Side-chain substitutions in a nanobody against a Thermotogae endoribonuclease

The target is an endoribonuclease from Thermotogae bacteria, possibly one domain of a longer protein. The site addressed here is made of loops, and the binder is a nanobody of 121 residues. All structures and binding outcomes below come from computation, and none has been measured.

Target sequence: MKKIHNPEGVPQPIGPYSISNIFENLIFLSGQLPVENGELIKGDIKKETELIIKNIKTILETAGSSLDCVLKTTVFLKNMDDFGDMNEIYGKYFKNNPPARSAIQVAKLPKDSDIEIELIAYKK

Starting nanobody sequence: EVQLVESGGGLVQPGGSLRLSCAASGSISSISAMAWYRQAPGKGRELVAGILRDGSTGYADSVKGRFTISRDNAKNTLYLQMNSLRPEDTAVYYCAFEKDFSGSPPAMDYWGQGTLVTVSS

Folding the sequences together gives this model.
Amino acid sequence: MKKIHNPEGVPQPIGPYSISNIFENLIFLSGQLPVENGELIKGDIKKETELIIKNIKTILETAGSSLDCVLKTTVFLKNMDDFGDMNEIYGKYFKNNPPARSAIQVAKLPKDSDIEIELIAYKK
Amino acid sequence: EVQLVESGGGLVQPGGSLRLSCAASGSISSISAMAWYRQAPGKGRELVAGILRDGSTGYADSVKGRFTISRDNAKNTLYLQMNSLRPEDTAVYYCAFEKDFSGSPPAMDYWGQGTLVTVSS
Repeated sequence: MKKIHNPEGVPQPIGPYSISNIFENLIFLSGQLPVENGELIKGDIKKETELIIKNIKTILETAGSSLDCVLKTTVFLKNMDDFGDMNEIYGKYFKNNPPARSAIQVAKLPKDSDIEIELIAYKK
Repeated sequence: EVQLVESGGGLVQPGGSLRLSCAASGSISSISAMAWYRQAPGKGRELVAGILRDGSTGYADSVKGRFTISRDNAKNTLYLQMNSLRPEDTAVYYCAFEKDFSGSPPAMDYWGQGTLVTVSS
């Protein structure tokens, strides 16, 4: 059966969504925005990418998973011109056995964010 | 835009109570969520409690059963009733409002200046 995973120590949802859902050993994460201390970070795609991935890492580890257990990522960019800088940081974290990936430019993200990343992972 | 001013902080003994208020002014028609955050010395700001436009609420596990978020729409005021206070509740408390909906994590658009709550004997 589906289990909601809203780990302690990360900001709890305000709204009709879960931080993640677990079905069998599969983990589905909500798209992550680059938020630190309740504030959206904008204008620095490298910092934003790293913040998102660190937040993802925290969420996955509380679920008995890790970045190495990520199966698929989807990277939403406000501007595809940011791809190179995003990819530089992304590659630091997903170097070994990288997940399948989509990267797309979108018309607009929530809060007019520069980037959002969602993913599917598995529990160890 | 939106301006937020907190009040009601102070020194209180363990087990005591305080009621924080947040007066909002400006253009609040697009506000989808209102929240209280706190920041203890040397730590980041953490989400304490939130309330949506429809009145539904959410709380950090550390404050469930002790804190109650509420609002008075006629006065554009957000409240945090804090009961059974503990030394670990000592922090600067911030009122924050979210314009439109964000994804995960929540991202606030407007912040107050903060009000200090000290819980000590």

Numbering runs sequentially along each chain and follows no antibody scheme. In the starting model, the binder's CDR3 loop reaches target residues including Ile14, Tyr17, Leu33 and Lys111, while its framework lies against the target's Asn37, Gly38 and Glu39. Each variant makes one substitution in the running best, initially the starting nanobody, and is compared with it.

The first variant puts serine in place of the binder's Gly103, a CDR3 residue whose backbone hydrogen-bonds to the target's Tyr17. In the model, this appears to leave binding essentially unaffected. Ser103 keeps the bond, which needs no side chain, and adds no contact. Glycine stays.

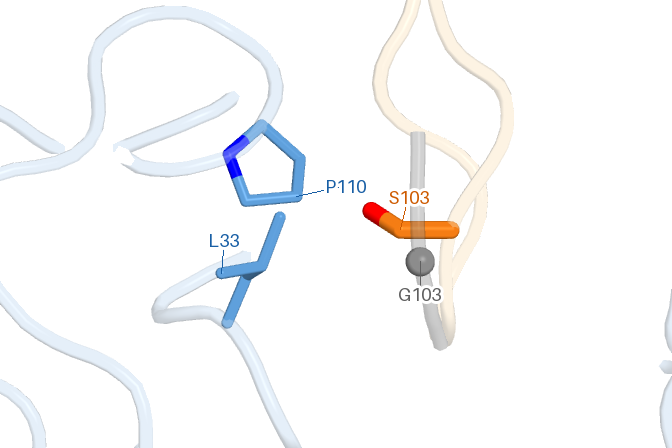
Serine in place of Gly103 near the target's Leu33 and Pro110, with the old side chain gray, the new one orange and target residues blue, as in all the close-ups. Each close-up shows one of several predicted models, with close polar atoms joined by dashes; the description keeps to bonds found in a majority of the models.

If the binder takes tyrosine in place of the same Gly103, with its backbone bond to Tyr17, the complex is predicted to form less readily. Tyr103 keeps that bond, rests against the target's Leu33, Pro110 and Glu116, and hydrogen-bonds to Glu116. These extra contacts do not explain the loss, although a bulky ring may strain a loop that accepts serine.

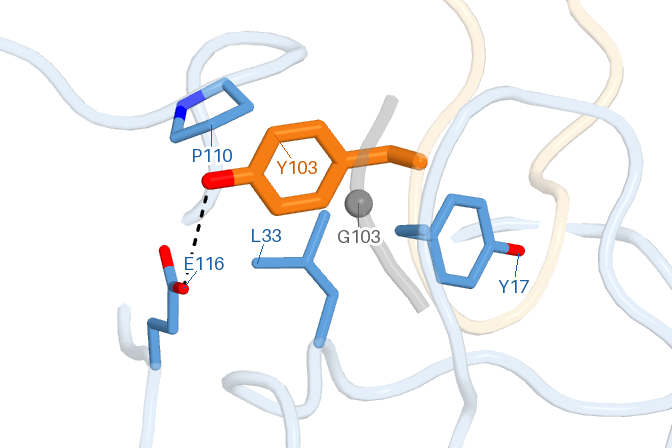
Tyrosine in place of Gly103, with the target's Tyr17, Leu33, Pro110 and Glu116.

Next comes asparagine in place of the binder's Ser102, which has no lasting contact with the target. Predicted affinity is about the same. Asn102 only grazes the target's Pro110, and new packing elsewhere in CDR3 brings no clear benefit, so serine stays.

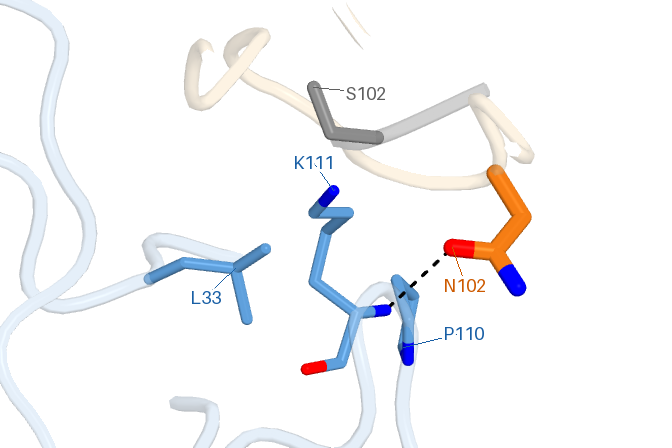
Asparagine in place of Ser102, with the target's Leu33, Pro110 and Lys111.

Another variant models glutamine in place of that unengaged Ser102, and it appears to leave binding much as it was. The longer amide brushes the target's Ile14, Gly15 and Pro16 and is not adopted. This position probably lies at the rim of the interface, where polar side chains are interchangeable.

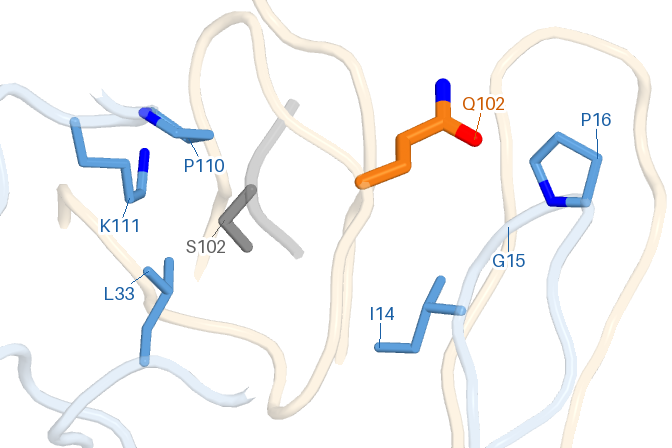
Glutamine in place of Ser102, with the target's Ile14, Gly15, Pro16, Leu33, Pro110 and Lys111.

The binder's Pro106, in CDR3, sits against the target's Ile14. With lysine in place of Pro106, the complex is predicted to form far less readily. The model finds no reliable binding arrangement, so there are no new contacts to read. A flexible, charged chain is plausibly a poor replacement for a rigid ring beside a hydrophobic residue.

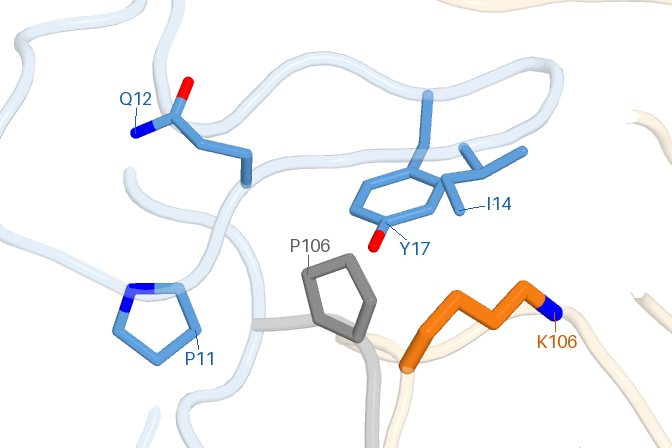
Lysine in place of Pro106, with the target's Pro11, Gln12, Ile14 and Tyr17.

Now consider lysine in place of the binder's Met108, which shares a backbone-to-backbone hydrogen bond with the target's Gly38. Predicted affinity worsens. That bond survives, but the binder's Pro106 loses contact with Ile14, suggesting that methionine helps hold CDR3 in shape.

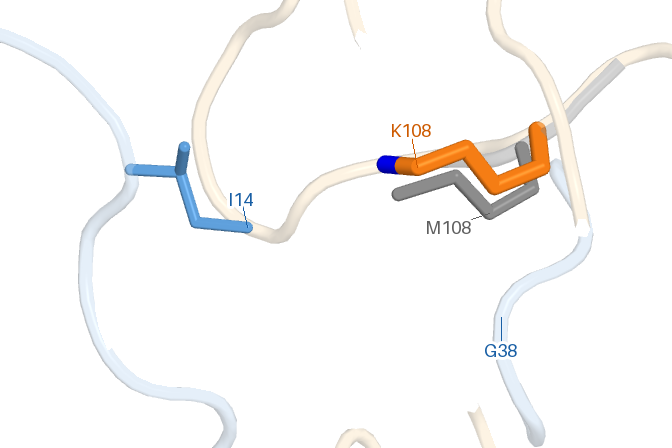
Lysine in place of Met108, with the target's Ile14 and Gly38.

Modeled next is serine in place of the binder's Pro105, which rests on the target's Pro11 and Val35. Binding appears roughly unchanged. Ser105 lies against the target's Leu33 and hydrogen-bonds to its backbone, while the binder's Lys99, Gly103 and Ser104 lose their backbone bonds to the target. Gains and losses seem to cancel, and proline stays.

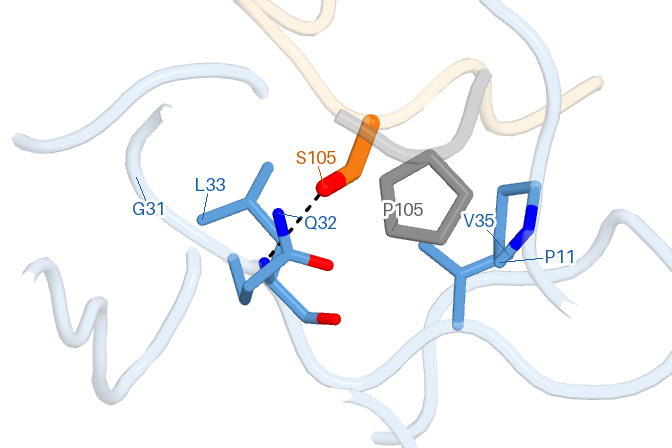
Serine in place of Pro105, with the target's Pro11, Gly31, Gln32, Leu33 and Val35.

If the binder takes threonine in place of Met108, the backbone partner of Gly38, the complex is expected to form less readily. The backbone bond again survives, but the framework's Arg45 loses part of its hold on the target's Asn37. With lysine also unfavorable, the likely need here is a long, nonpolar side chain that supports neighboring contacts.

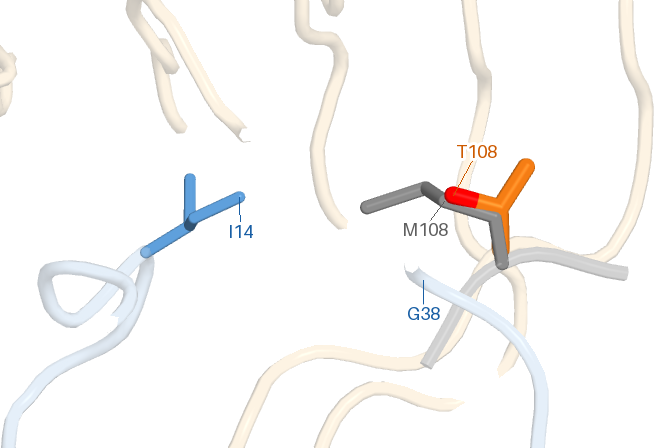
Threonine in place of Met108, with the target's Ile14 and Gly38.

In CDR2, the next variant has isoleucine in place of Gly50, which just grazes the target's Ile14. Predicted affinity falls. Ile50 packs against Ile14, and the binder's Phe101 gains contacts nearby, but the framework's Leu47 loses its own contact with Ile14. The added bulk probably crowds a space that is already well filled.

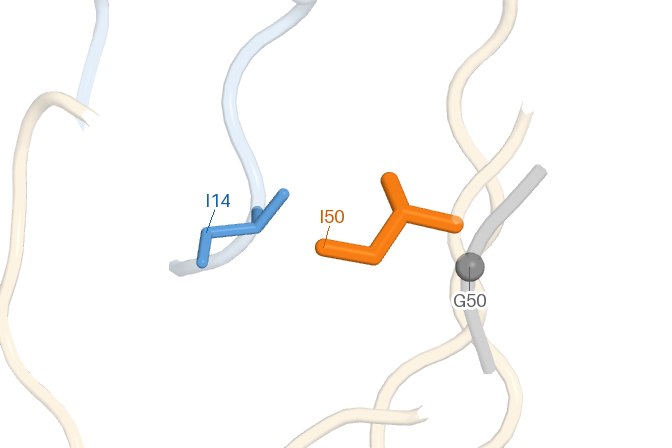
Isoleucine in place of Gly50, with the target's Ile14.

Methionine in place of the binder's Pro106, the ring against Ile14, appears in the model to impair binding. Met106 still packs on Ile14, so hydrophobic contact alone seems insufficient. Proline also restricts the backbone, which may be what this loop needs.

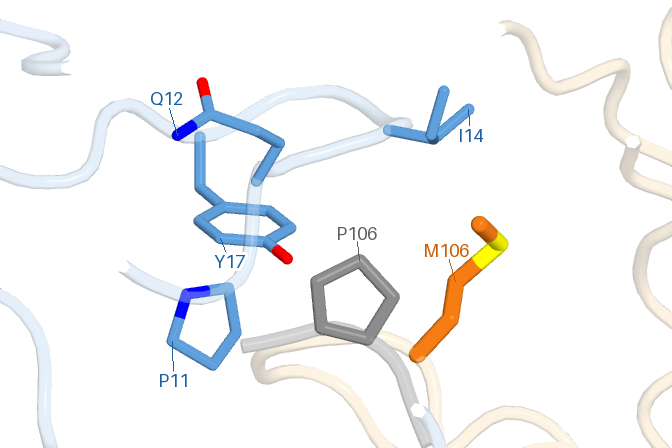
Methionine in place of Pro106, with the target's Pro11, Gln12, Ile14 and Tyr17.

The binder's Asp100, in CDR3, makes no persistent contact with the target. With tryptophan in place of Asp100, the complex is predicted to form less readily. Trp100 only skims the target's Lys111, and the binder's Phe101 gains packing on Tyr17. The contacts offer no clear explanation for the decline.

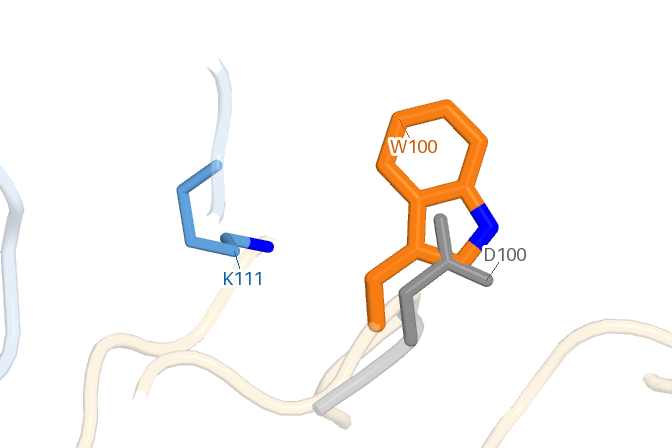
Tryptophan in place of Asp100, with the target's Lys111.

Next is valine in place of the binder's Asp109, which forms a salt bridge with the target's Lys111. Predicted affinity drops. Val109 has no charge and makes no stable contact. The binder's Glu98 pairs with Lys111 instead, but apparently cannot make up for the aspartate.

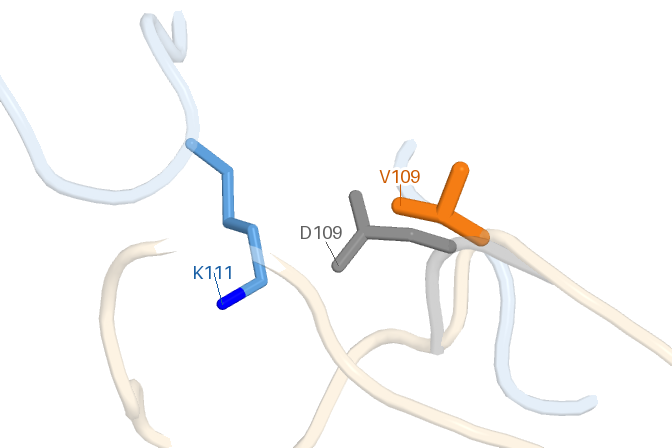
Valine in place of Asp109, with the target's Lys111.

In CDR1, asparagine in place of Ala35, which lightly touches the target's Ile14, appears to weaken modeled binding. Asn35 touches Ile14 just as lightly, and the binder's Pro106 loses its packing there. A larger, polar group probably disturbs this hydrophobic cluster.

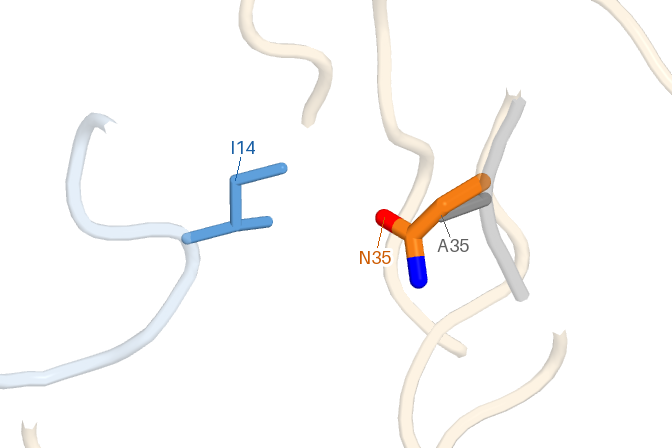
Asparagine in place of Ala35, with the target's Ile14.

The binder's Ser104, in CDR3, lies against the target's Tyr17, hydrogen-bonds to Gln32 and pairs backbone to backbone with Leu33. With asparagine in place of Ser104, the complex is predicted to form more readily. Asn104 keeps the Tyr17 packing and Leu33 pairing, and trades the Gln32 bond for bonds to Tyr17 and the backbone of Gly31. Its longer amide, both donor and acceptor, likely reaches partners that serine cannot. This variant becomes the running best.

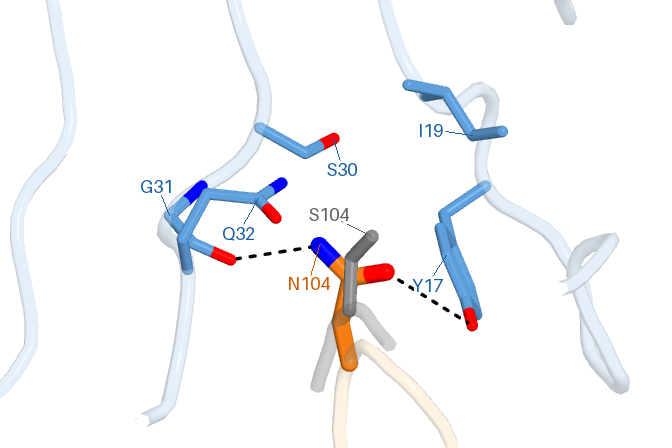
Asparagine in place of Ser104, with the target's Tyr17, Ile19, Ser30, Gly31 and Gln32.

Added to this is serine in place of the binder's Gly58, a CDR2 residue in faint contact with the target's Pro13. Predicted affinity improves. Ser58 hydrogen-bonds to the backbone of Pro13, and the binder's Arg45 packs against Asn37. A small hydroxyl seems to anchor the target loop without crowding it. The running best now carries Asn104 and Ser58.

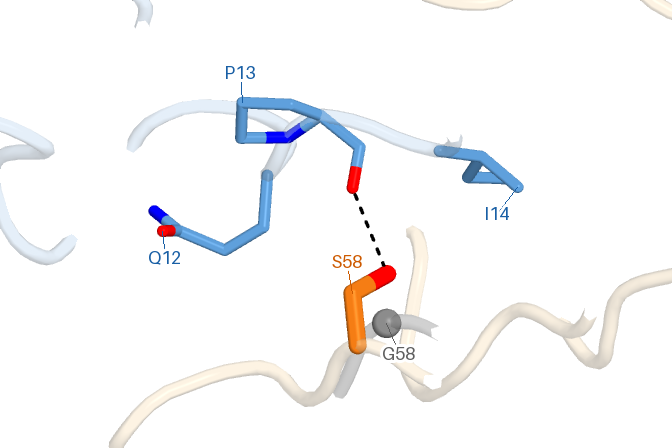
Serine in place of Gly58, with the target's Gln12, Pro13 and Ile14.

The next variant models alanine in place of the binder's Phe101, which only brushes the target's Lys111, and it appears to enhance binding. Ala101 itself merely grazes Ile14. Elsewhere in the binder, Lys99 gives up its backbone bond to Lys111 and Glu98 gains a salt bridge to it. Removing an underused ring may let CDR3 settle differently. Ala101 joins the running best.

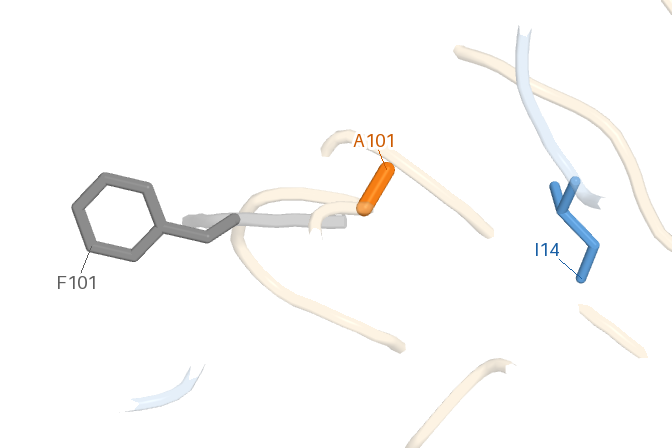
Alanine in place of Phe101, with the target's Ile14 and the old binder superimposed on the new pose.

If this binder takes glutamine in place of Pro106, still resting on Ile14, the complex is predicted to form far less readily. Gln106 packs against the target's Ile14 and Tyr17 and hydrogen-bonds to both, but the binder's Ser58 loses its bond to Pro13 and Leu47 leaves Pro11. The local gains seem to come at the expense of the wider fit.

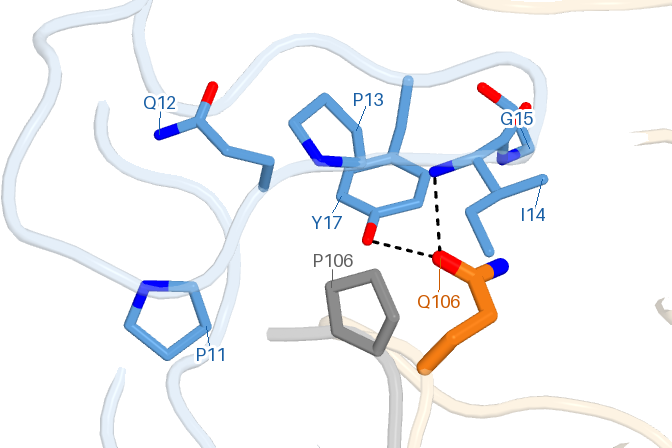
Glutamine in place of Pro106, with the target's Pro11, Gln12, Pro13, Ile14, Gly15 and Tyr17.

Methionine in place of Pro106, the partner of Ile14, is also tried in the current running best. Predicted affinity falls sharply. Met106 moves from Ile14 to the target's Pro11, Gln12 and Pro13, while the binder loses the Leu47 contact with Pro11 and the Glu98 salt bridge. Charged, polar and nonpolar replacements all fare worse here, which points to proline's compact, rigid shape.

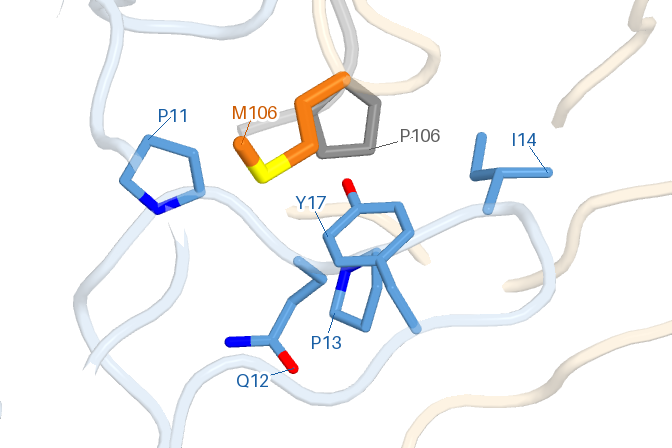
Methionine in place of Pro106, with the target's Pro11, Gln12, Pro13, Ile14 and Tyr17.

The best design overall has serine in place of Gly58, alanine in place of Phe101 and asparagine in place of Ser104. It is predicted to bind far better than the starting nanobody, and its interface is modeled with confidence.

Final nanobody sequence: EVQLVESGGGLVQPGGSLRLSCAASGSISSISAMAWYRQAPGKGRELVAGILRDGSTSYADSVKGRFTISRDNAKNTLYLQMNSLRPEDTAVYYCAFEKDASGNPPAMDYWGQGTLVTVSS

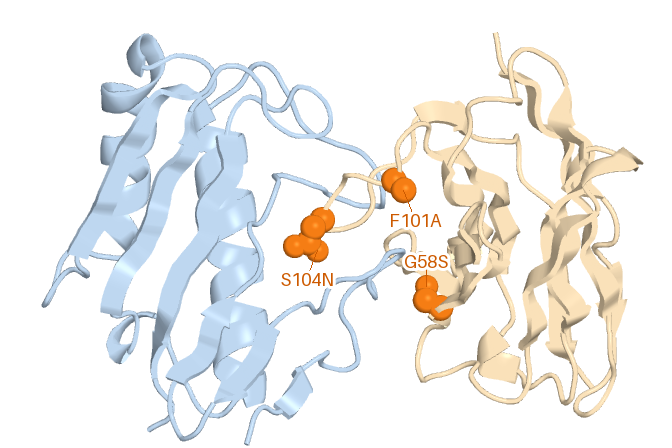
The whole final complex, with the target pale blue, the binder pale orange and the side chains that differ from the start as orange spheres.

Against this target, the predictions favor a snug hydrophobic seat for its Ile14, built from the binder's Leu47, Leu52 and Pro106, with Gly50 and Ala35 left small. They favor short polar side chains that reach the target's backbone: Ser58 for Pro13, and Asn104 for Gly31, beside Tyr17. The target's Lys111 is best met by acidic residues, Asp109 joined by Glu98, with a small side chain at binder position 101. The target's Asn37 to Glu39 stretch is held by the binder's Tyr37, Arg45 and Trp111, none of which was varied, and by the backbone of Met108, where methionine is preferred.

Binder positions 102, 103 and 105 tolerate the polar replacements tried, without gain. The predictions argue most strongly against replacing Pro106, and also against bulk at binder positions 50, 100 and 103, lysine or threonine at 108, and removing the charge at 109. They favor a new contact mainly when the surrounding fit survives it.